The surface of arsenate reductase covered by this antibody Fv centred on the target's C-terminal stretch, where a short helix and its flanking loops mix charged and hydrophobic side chains. It extended to the end of a neighbouring helix and the loop beyond it.

The target, from Pseudomonadota: MSVVLYHNPKCSTSRNALALLREQGVEPTVVEYLKTGWDRETLERLASRTGLGLSGLLRKKEADAKALLDAGADDEAILAAAIAQPILIERPIVETDKGAVIGRPVERVLEVL

The starting Fv: VH: QVQLQESGPGLVKPSETLSLTCTVSGFSVSDHPLHWVRQAPGKGLEWLGVIWTVGKTKYNTPFTSRLTISVDTSKNQFSLKLSSVTAADTAVYYCARMHQGAFDHWGQGTLVTVSS VL: EIVLTQSPDFQSVTPKEKVTITCRASQSIDNALHWYQQKPDQSPKLLIKHASILQSGIPSRFSGSGSGTDFTLTINSLEAEDAATYYCQQHYQIVLTFGQGTKLEIK

Computed backbone of the complex, before any changes:
């Protein structure tokens, strides 16, 4: 099973997700999305595989993400904003052959293993 | 054609163990978290617990000492055992599959009555 | 434990009316709220996931809204087959809970 963790090492929940995966004997491909950025294909895939849609991937603690939600921004506006500012997307995200999940609470990761 | 179907005894004596099996078809028990939910007659839905694909379980707080959920991958089944039952455990028992955080498929339900 | 309180418990409704059912969470659960329909002697059926996303195959007269603590299920132009009990369910915590249910009956 291929497992990808979209990771921010400065975030405790993201570090806890990595630890939980390793506890289950899984070594994920770690993507530091703040360094690599997002592309359209990846965000659309994560929106679909989580079942949350693009707006559901937004990190509400970020002022600009909250502004997009409050404005009822469409998918194109969310994509453009997240590509310009990768921090706007919530972390951690775990993606496997079975789907994807935002690991909040961290045990939610178990849903896709 | 995803399907889940509960089976087991419809009558259980007080203090004994309630044992149910959910037989799954159209997907593998290894692919989705699997849950048990019950509904006392005329009452609402009550979540009992989950078994994740890695074999870990989590139970609703009132049931932590009495409930066991397990899986048999070779038969594509998962099961529930609830020990020390009383009349309060009389309910329709459902198995359900979780997908994207929601219960997208449910079994038909099976009534279990706890009575002398 | 996250308590979900639905309102009303029971409502008698007329076909073609707009029906609104509410679910209030005891703490913020973001959009981690799902809605189910249960007809008499049937299993629950998923209607809405993540507060507002309509499940495939569900008629468009059903919609969901809300985030945080206050959530609404709306049936726009009720049909007779919509007589059922409706449950909200949170997926914010690992220990899942349901609302007590809202029963809709046709006048």
């Amino acid at each position: 099973m291929s497992v990808v963790l979209y990771h921010n090492p400065k975030c405790s929940t993201s570090r806890n997700a990595l630890a939980l995966l390793r506890e289950q004997g899984v070594e994920p491909t770690v993507v530091e999305y703040l360094k690599t950025g997002w592309d359209r294909e990846t965000l659309e895939r994560l929106a679909s595989r989580t079942g949350l849609g693009l707006s559901g991937l937004l990190r509400k603690k970020e002022a600009d993400a909250k502004a997009l939600l409050d404005a009822g921004a469409d998918d194109e506006a969310i994509l453009a904003a997240a590509i310009a500012q990768p921090i706007l997307i919530e972390r951690p995200i775990v993606e496997t052959d079975k789907g994807a999940v935002i690991g909040r609470p961290v045990e939610r990761v178990l849903e896709v293993l | 054609q995803v399907q889940l179907q509960e089976s087991g005894p419809g009558l259980v004596k007080p203090s004994e163990t309630l044992s149910l099996t959910c037989t799954v078809s159209g997907f593998s028990v290894s692919d989705h978290p699997l849950h048990w939910v019950r509904q006392a007659p005329g009452k609402g839905l009550e979540w009992l617990g989950v078994i994740w694909t890695v074999g870990k379980t989590k139970y609703n707080t009132p049931f932590t000492s009495r409930l066991t959920i397990s899986v048999d991958t070779s038969k594509n089944q998962f099961s529930l055992k609830l020990s020390s039952v009383t009349a309060a455990d009389t309910a329709v028992y459902y198995c359900a599959r979780m997908h994207q955080g929601a219960f997208d498929h449910w079994g038909q339900g099976t009534l279990v009555t706890v009575s002398s | 434990e996250i308590v979900l309180t639905q309102s009303p418990d029971f409502q008698s409704v007329t076909p073609k009316e707009k029906v609104t059912i509410t679910c209030r969470a005891s703490q913020s659960i973001d959009n981690a709220l799902h809605w189910y329909q249960q007809k008499p002697d049937q299993s629950p059926k998923l209607l809405i996931k993540h507060a507002s996303i309509l499940q495939s195959g569900i008629p468009s007269r059903f919609s969901g809204s809300g985030s945080g603590t206050d959530f609404t299920l709306t049936i726009n132009s009720l049909e007779a087959e919509d007589a059922a009990t409706y449950y909200c369910q949170q997926h914010y915590q690992i220990v899942l809970t349901f609302g007590q249910g809202t029963k809709l009956e046709i006048k």

All structures here were computed, and every effect on binding was judged from a model's assessment of the interface rather than measured. Residues are numbered sequentially along each chain, not by an antibody scheme. Each trial was built on and compared with the template, meaning the best design up to that point.

## Trial 1: heavy-chain Ser30

The heavy-chain replacement S30T, in CDR-H1, was predicted to leave binding about the same. Serine and threonine both hydrogen-bonded to target Lys98 through their backbone, so the added methyl group probably mattered little. The starting design remained the template.

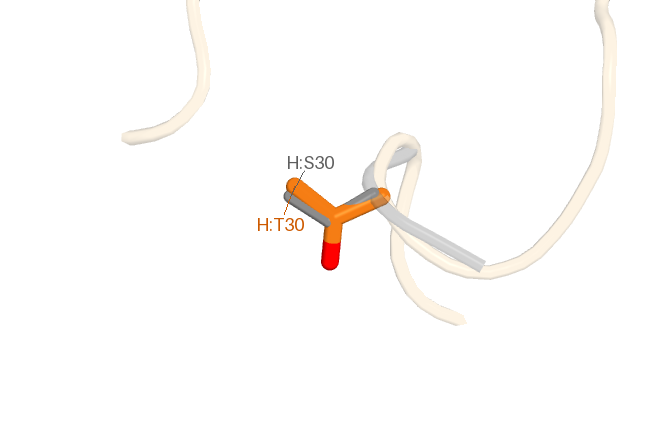
Heavy-chain S30T is shown with the old side chain gray and the new one orange; target residues, blue in close-ups, were too distant to draw here. The close-ups each come from a single predicted structure, whose polar contacts are dashed; the description keeps to bonds found in a majority of the models.

## Trial 2: heavy-chain Thr53

Heavy-chain T53Y, in CDR-H2, was predicted to weaken binding greatly. Threonine had hydrogen-bonded to the backbone of Leu113, the target's last residue, whereas tyrosine lay against target Lys98 and Leu113. Packing also appeared elsewhere, between heavy-chain Lys56 and target Leu110 and between light-chain His50 and target Gly51. These gains apparently could not replace a short, well-placed hydrogen-bonding side chain, and threonine stayed.

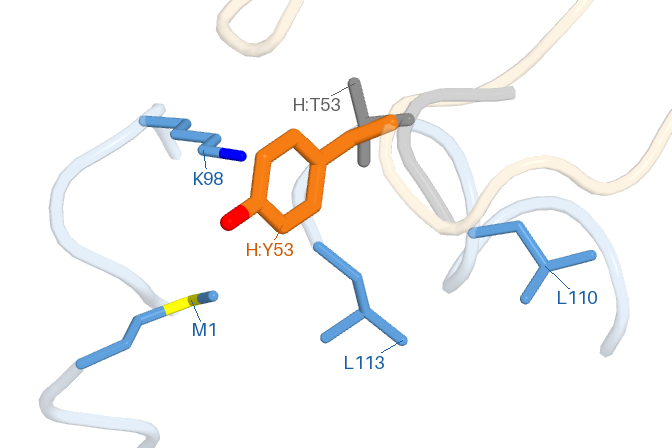
Heavy-chain T53Y is shown with target Met1, Lys98, Leu110 and Leu113.

## Trial 3: light-chain His91

With light-chain H91W, in CDR-L3, binding was predicted to weaken sharply. Histidine had rested against target Arg108, hydrogen-bonded to it through the backbone, and also hydrogen-bonded to target Glu111. The variant could not be placed reliably on the target, so its contacts were unknown. Tryptophan may have been too bulky for this polar site, and it was not kept.

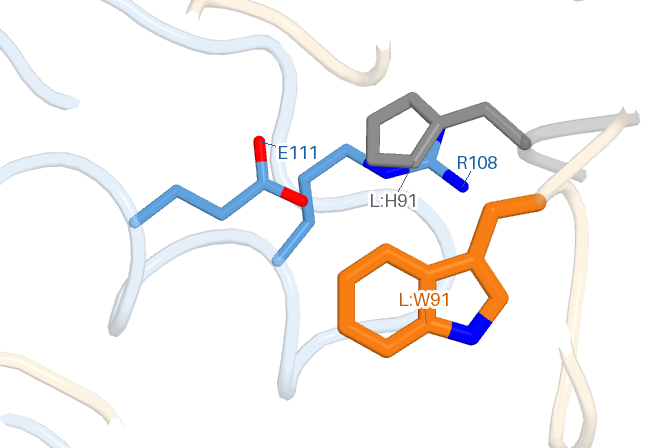
Light-chain H91W is laid onto the template's pose beside target Arg108 and Glu111.

## Trial 4: light-chain His91 and Tyr92

Together, light-chain H91D and Y92E were predicted to weaken binding. Aspartate kept the backbone hydrogen bond to target Arg108 and added a salt bridge with it, but also brought negative charge close to target Glu111. Glutamate lost the tyrosine's backbone hydrogen bond to Arg108 and only brushed the target.

Although heavy-chain Trp52 gained contact with target Glu107, heavy-chain Met98 left target Glu111, and heavy-chain Gln100 lost its hold on target Ser48 and Gly51. Repulsion may have offset the salt bridge, but this trial could not separate the replacements. The template was unchanged.

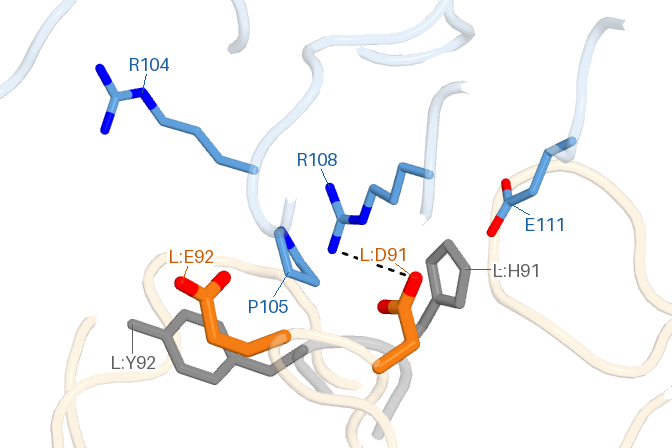
Light-chain H91D and Y92E are shown with target Arg104, Pro105, Arg108 and Glu111.

## Trial 5: heavy-chain Trp52

Heavy-chain W52A, in CDR-H2, was predicted to weaken binding severely. The indole ring had covered target Leu110 and Glu111, and without it no dependable arrangement of the complex emerged. Alanine's methyl group presumably could not supply that broad packing surface, so tryptophan was retained.

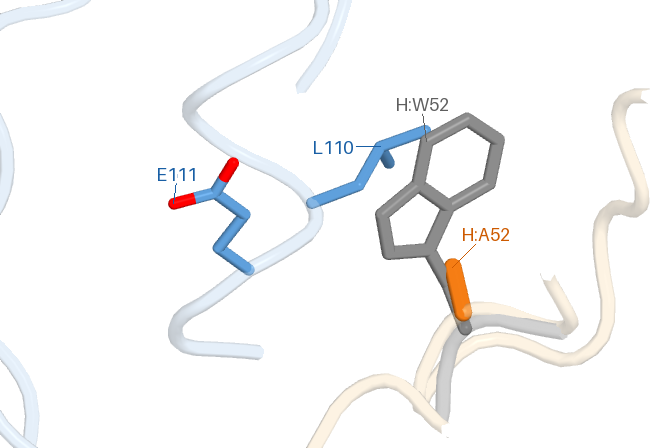
Heavy-chain W52A is laid onto the template's pose beside target Leu110 and Glu111.

## Trial 6: heavy-chain Met98 and Gly101

The heavy-chain pair M98L and G101S, in CDR-H3, was predicted to strengthen binding. Leucine packed against target Glu111 as methionine had. Glycine had hardly reached that glutamate, whereas serine hydrogen-bonded to it. Meanwhile, heavy-chain Trp52 lost contact with Glu111, and target Arg108 lost its packing with light-chain His91 and its hydrogen bond to the backbone of light-chain Tyr92.

A hydroxyl suits a carboxylate, which made serine a plausible source of the gain, but neither replacement was tried alone. Both entered the template.

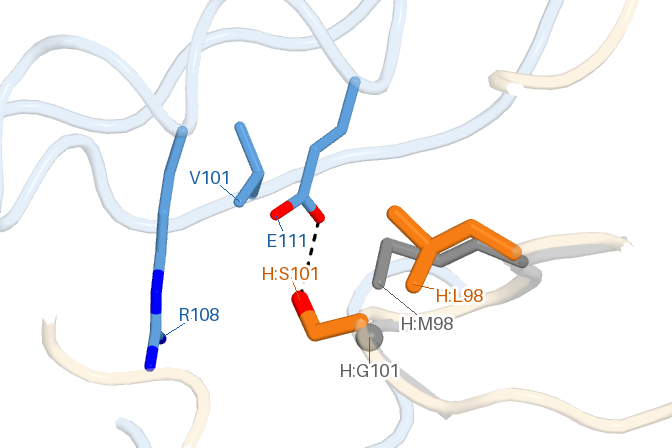
Heavy-chain M98L and G101S are shown with target Val101, Arg108 and Glu111.

## Trial 7: heavy-chain Phe103

Further along CDR-H3, heavy-chain F103L was predicted to strengthen binding. Neither residue touched the target consistently, so the contacts did not explain the result. An indirect effect on the loop's shape was one possibility. Leucine was carried forward.

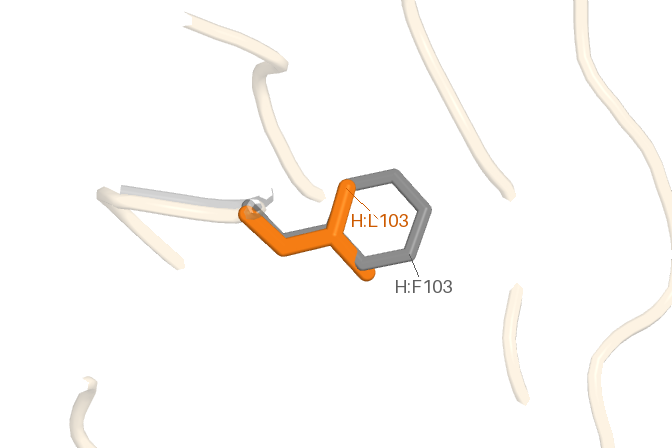
Heavy-chain F103L is shown with no target residue near enough to draw.

## Trial 8: proline at heavy-chain Ser101

Heavy-chain S101P was predicted to weaken binding greatly. Serine's hydrogen bond to target Glu111 disappeared, and proline only grazed target Thr50, Arg108 and Glu111. Proline cannot donate a hydrogen bond and also restricts the backbone, and either property could have contributed. The template kept serine.

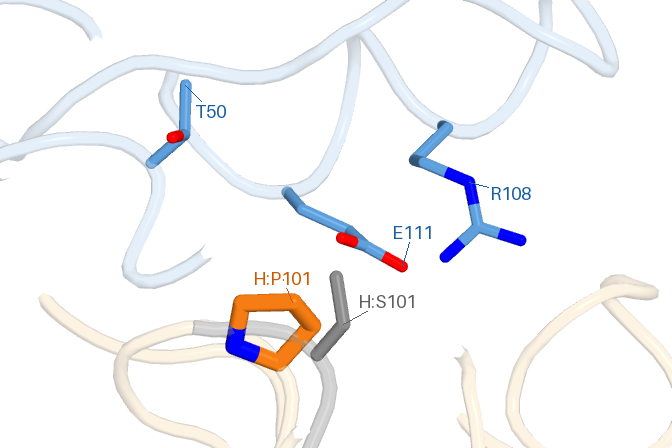
Heavy-chain S101P is shown with target Thr50, Arg108 and Glu111.

## Trial 9: arginine at heavy-chain Ser101

For heavy-chain S101R, the prediction was a large weakening of binding. Arginine gave up the hydrogen bond to target Glu111, bonded instead to the backbone of target Ile102, and pressed against the like-charged target Arg108. Elsewhere, heavy-chain Trp52 regained Glu111, light-chain Asp30 formed a salt bridge with target Lys60, and light-chain His50 hydrogen-bonded to the backbone of target Gly51.

Proline and arginine shared the loss of the Glu111 bond, which suggested that it mattered, and repulsion probably added to the cost here. Serine again stayed.

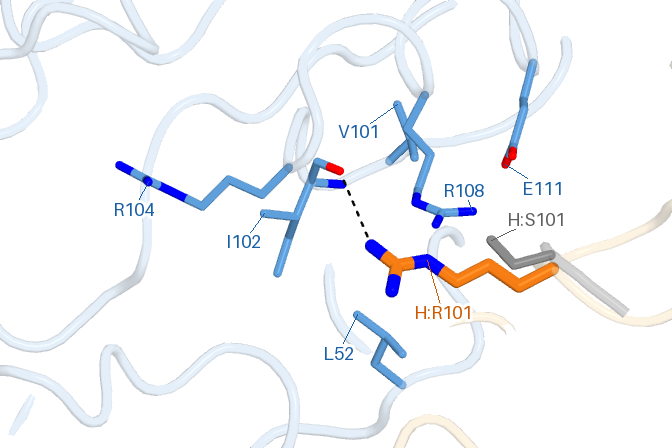
Heavy-chain S101R is shown with target Leu52, Val101, Ile102, Arg104, Arg108 and Glu111.

## Trial 10: light-chain Tyr92

Light-chain Y92E, now made alone, was predicted to strengthen binding. Tyrosine and glutamate both merely skirted target Pro105 and Arg108, but light-chain Asp30 gained a salt bridge with target Lys60. The benefit may have come from that bridge or from longer-range attraction to Arg108.

Glutamate joined the template. This result pointed to light-chain H91D as the liability in trial 4, although the template had changed in between.

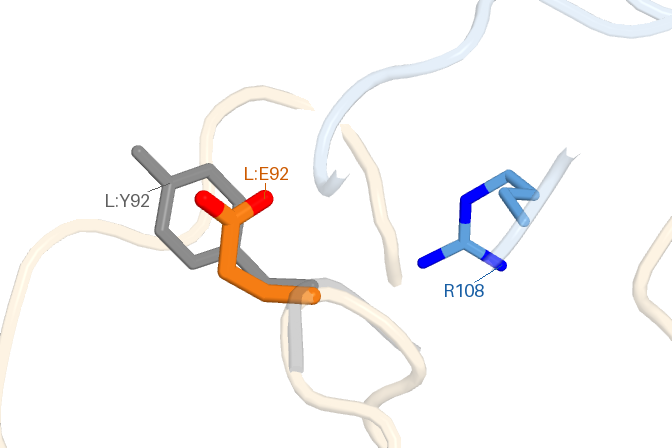
Light-chain Y92E is shown with target Arg108.

## Trial 11: light-chain Asp30

In CDR-L1, light-chain D30Y was predicted to weaken binding. Aspartate had both packed against target Lys60 and paired with its charge, while neutral tyrosine kept only the packing. A new salt bridge between heavy-chain Lys56 and target Glu23 apparently did not compensate, and aspartate was retained.

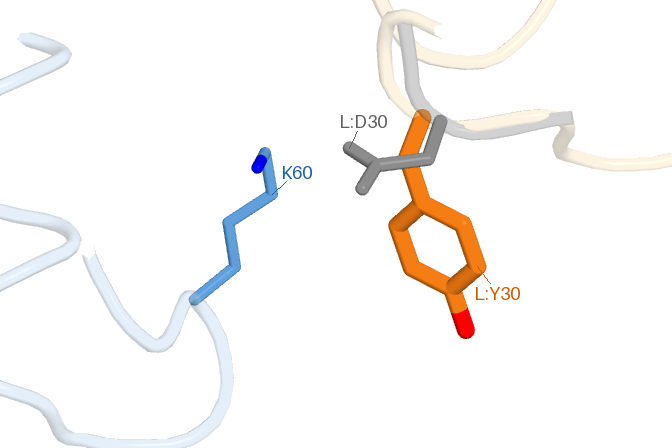
Light-chain D30Y is shown with target Lys60.

## Trial 12: heavy-chain Trp52 and light-chain Asn31

Combining heavy-chain W52R with light-chain N31E was predicted to weaken binding sharply. Tryptophan had lain against target Leu110, while the CDR-L1 asparagine had made only glancing contact with target Leu52 and Gly56. The variant's placement was too uncertain to assign contacts. Loss of the aromatic ring was the likelier cause, given trial 5, but a contribution from the glutamate could not be excluded. Neither replacement was kept.

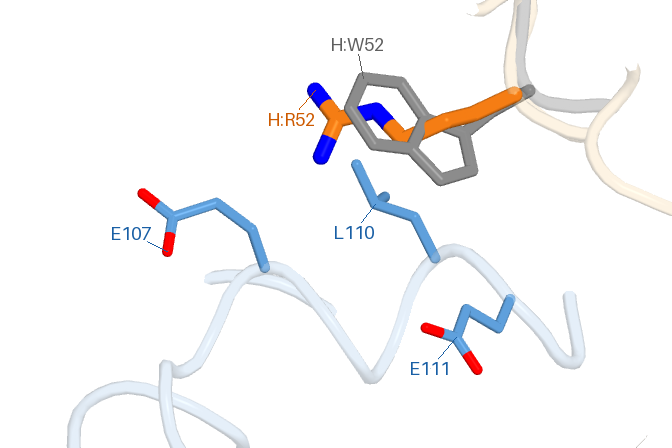
Heavy-chain W52R is laid onto the template's pose beside target Glu107, Leu110 and Glu111.

## Trial 13: light-chain Ile53 and His91

Light-chain I53S and H91E together were predicted to weaken binding greatly. In CDR-L2, isoleucine had lightly touched target Gly51 and Leu52, and serine brushed only Gly51, against which light-chain His50 now packed. Glutamate preserved the backbone hydrogen bond from light-chain position 91 to target Arg108 and added a salt bridge.

These contacts did not explain so large a loss, and neither replacement was isolated. Still, both variants with an acid at this position fared worse despite pairing with Arg108, perhaps because target Glu111 lay nearby. The template stood.

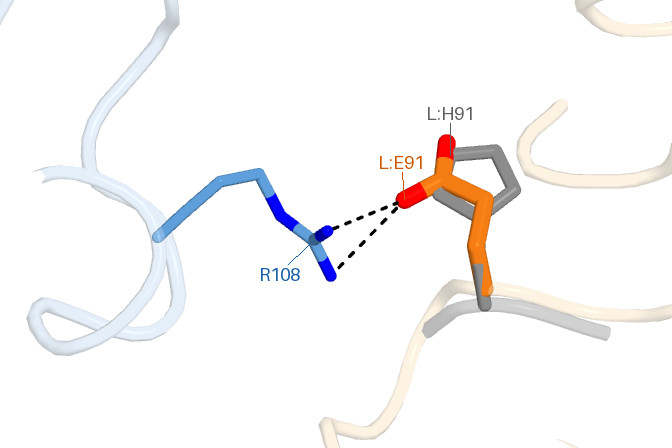
Light-chain H91E is shown with target Arg108.

## Trial 14: heavy-chain Pro33

Heavy-chain P33Y, in CDR-H1, was predicted to weaken binding severely. Proline's compact ring had sat against target Glu111, and the tyrosine variant yielded no trustworthy complex. The larger ring may have crowded the target, or the loop may have needed proline's rigidity. Proline stayed.

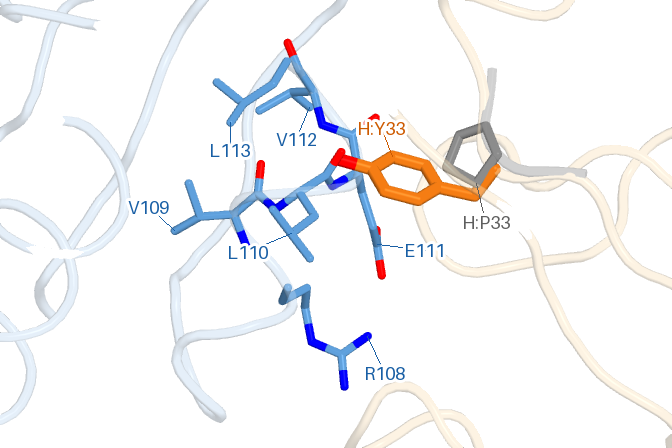
Heavy-chain P33Y is laid onto the template's pose beside target residues Arg108 through Leu113.

## Trial 15: heavy-chain Val54

Binding was predicted to weaken with heavy-chain V54L, in CDR-H2. Both side chains packed against target Gln24 and Leu113, so the local contacts offered no explanation. However, light-chain Ile94 lost contact with target Pro105, suggesting that the longer side chain shifted the Fv. Valine was retained.

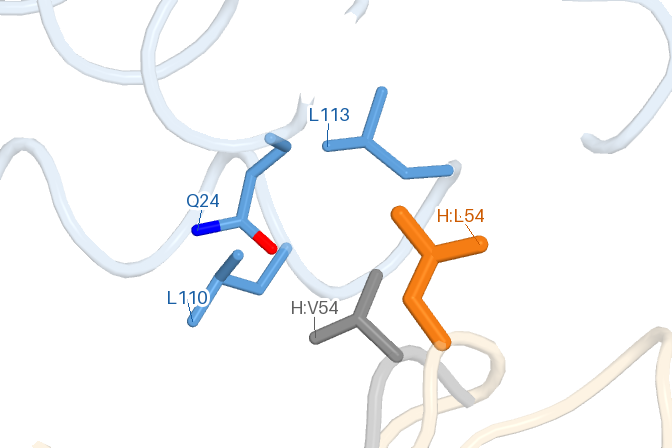
Heavy-chain V54L is shown with target Gln24, Leu110 and Leu113.

## The resulting design

The best design was the template established in trial 10, carrying heavy-chain M98L, G101S and F103L with light-chain Y92E. It was predicted to bind far more strongly than the start, and its interface was modelled with confidence.

Its sequence: VH: QVQLQESGPGLVKPSETLSLTCTVSGFSVSDHPLHWVRQAPGKGLEWLGVIWTVGKTKYNTPFTSRLTISVDTSKNQFSLKLSSVTAADTAVYYCARLHQSALDHWGQGTLVTVSS VL: EIVLTQSPDFQSVTPKEKVTITCRASQSIDNALHWYQQKPDQSPKLLIKHASILQSGIPSRFSGSGSGTDFTLTINSLEAEDAATYYCQQHEQIVLTFGQGTKLEIK

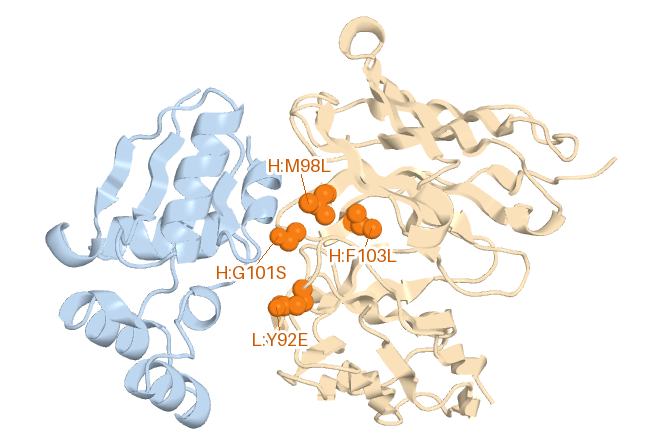
The whole final complex is shown with the target pale blue, the binder pale orange and the side chains that differ from the start as orange spheres.

## What the predictions favored

Around target Glu111, the predictions favored a small hydrogen-bond donor, heavy-chain Ser101, with nonpolar packing from heavy-chain Pro33 and Leu98. Target Leu110 was best served by the large aromatic heavy-chain Trp52. Target Leu113 suited short branched residues, with heavy-chain Thr53 bonding to its backbone and heavy-chain Val54 packing against it.

Among the target's basic residues, Lys60 favored the acidic light-chain Asp30, while Arg108 favored light-chain His91 in direct contact and light-chain Glu92 at the periphery. Heavy-chain Leu103 helped without steady contact.

Other contacts completed the interface but were never varied. Heavy-chain Gln100 hydrogen-bonded to the backbone of target Ser48 and Arg49, and heavy-chain Asp31 paired with target Lys98. Light-chain His50 covered target Leu52, and light-chain Ile94 covered target Pro105 and Glu107.

The predictions argued against removing the ring at heavy-chain 52, enlarging heavy-chain 33, 53 or 54, putting proline or arginine at heavy-chain 101, or losing the charge at light-chain 30. At light-chain 91 they disfavored tryptophan and, less certainly, acids. Where target Arg108 and Glu111 lay side by side, modest polar side chains fared better than charged ones, probably because a charge that attracts one neighbour repels the other.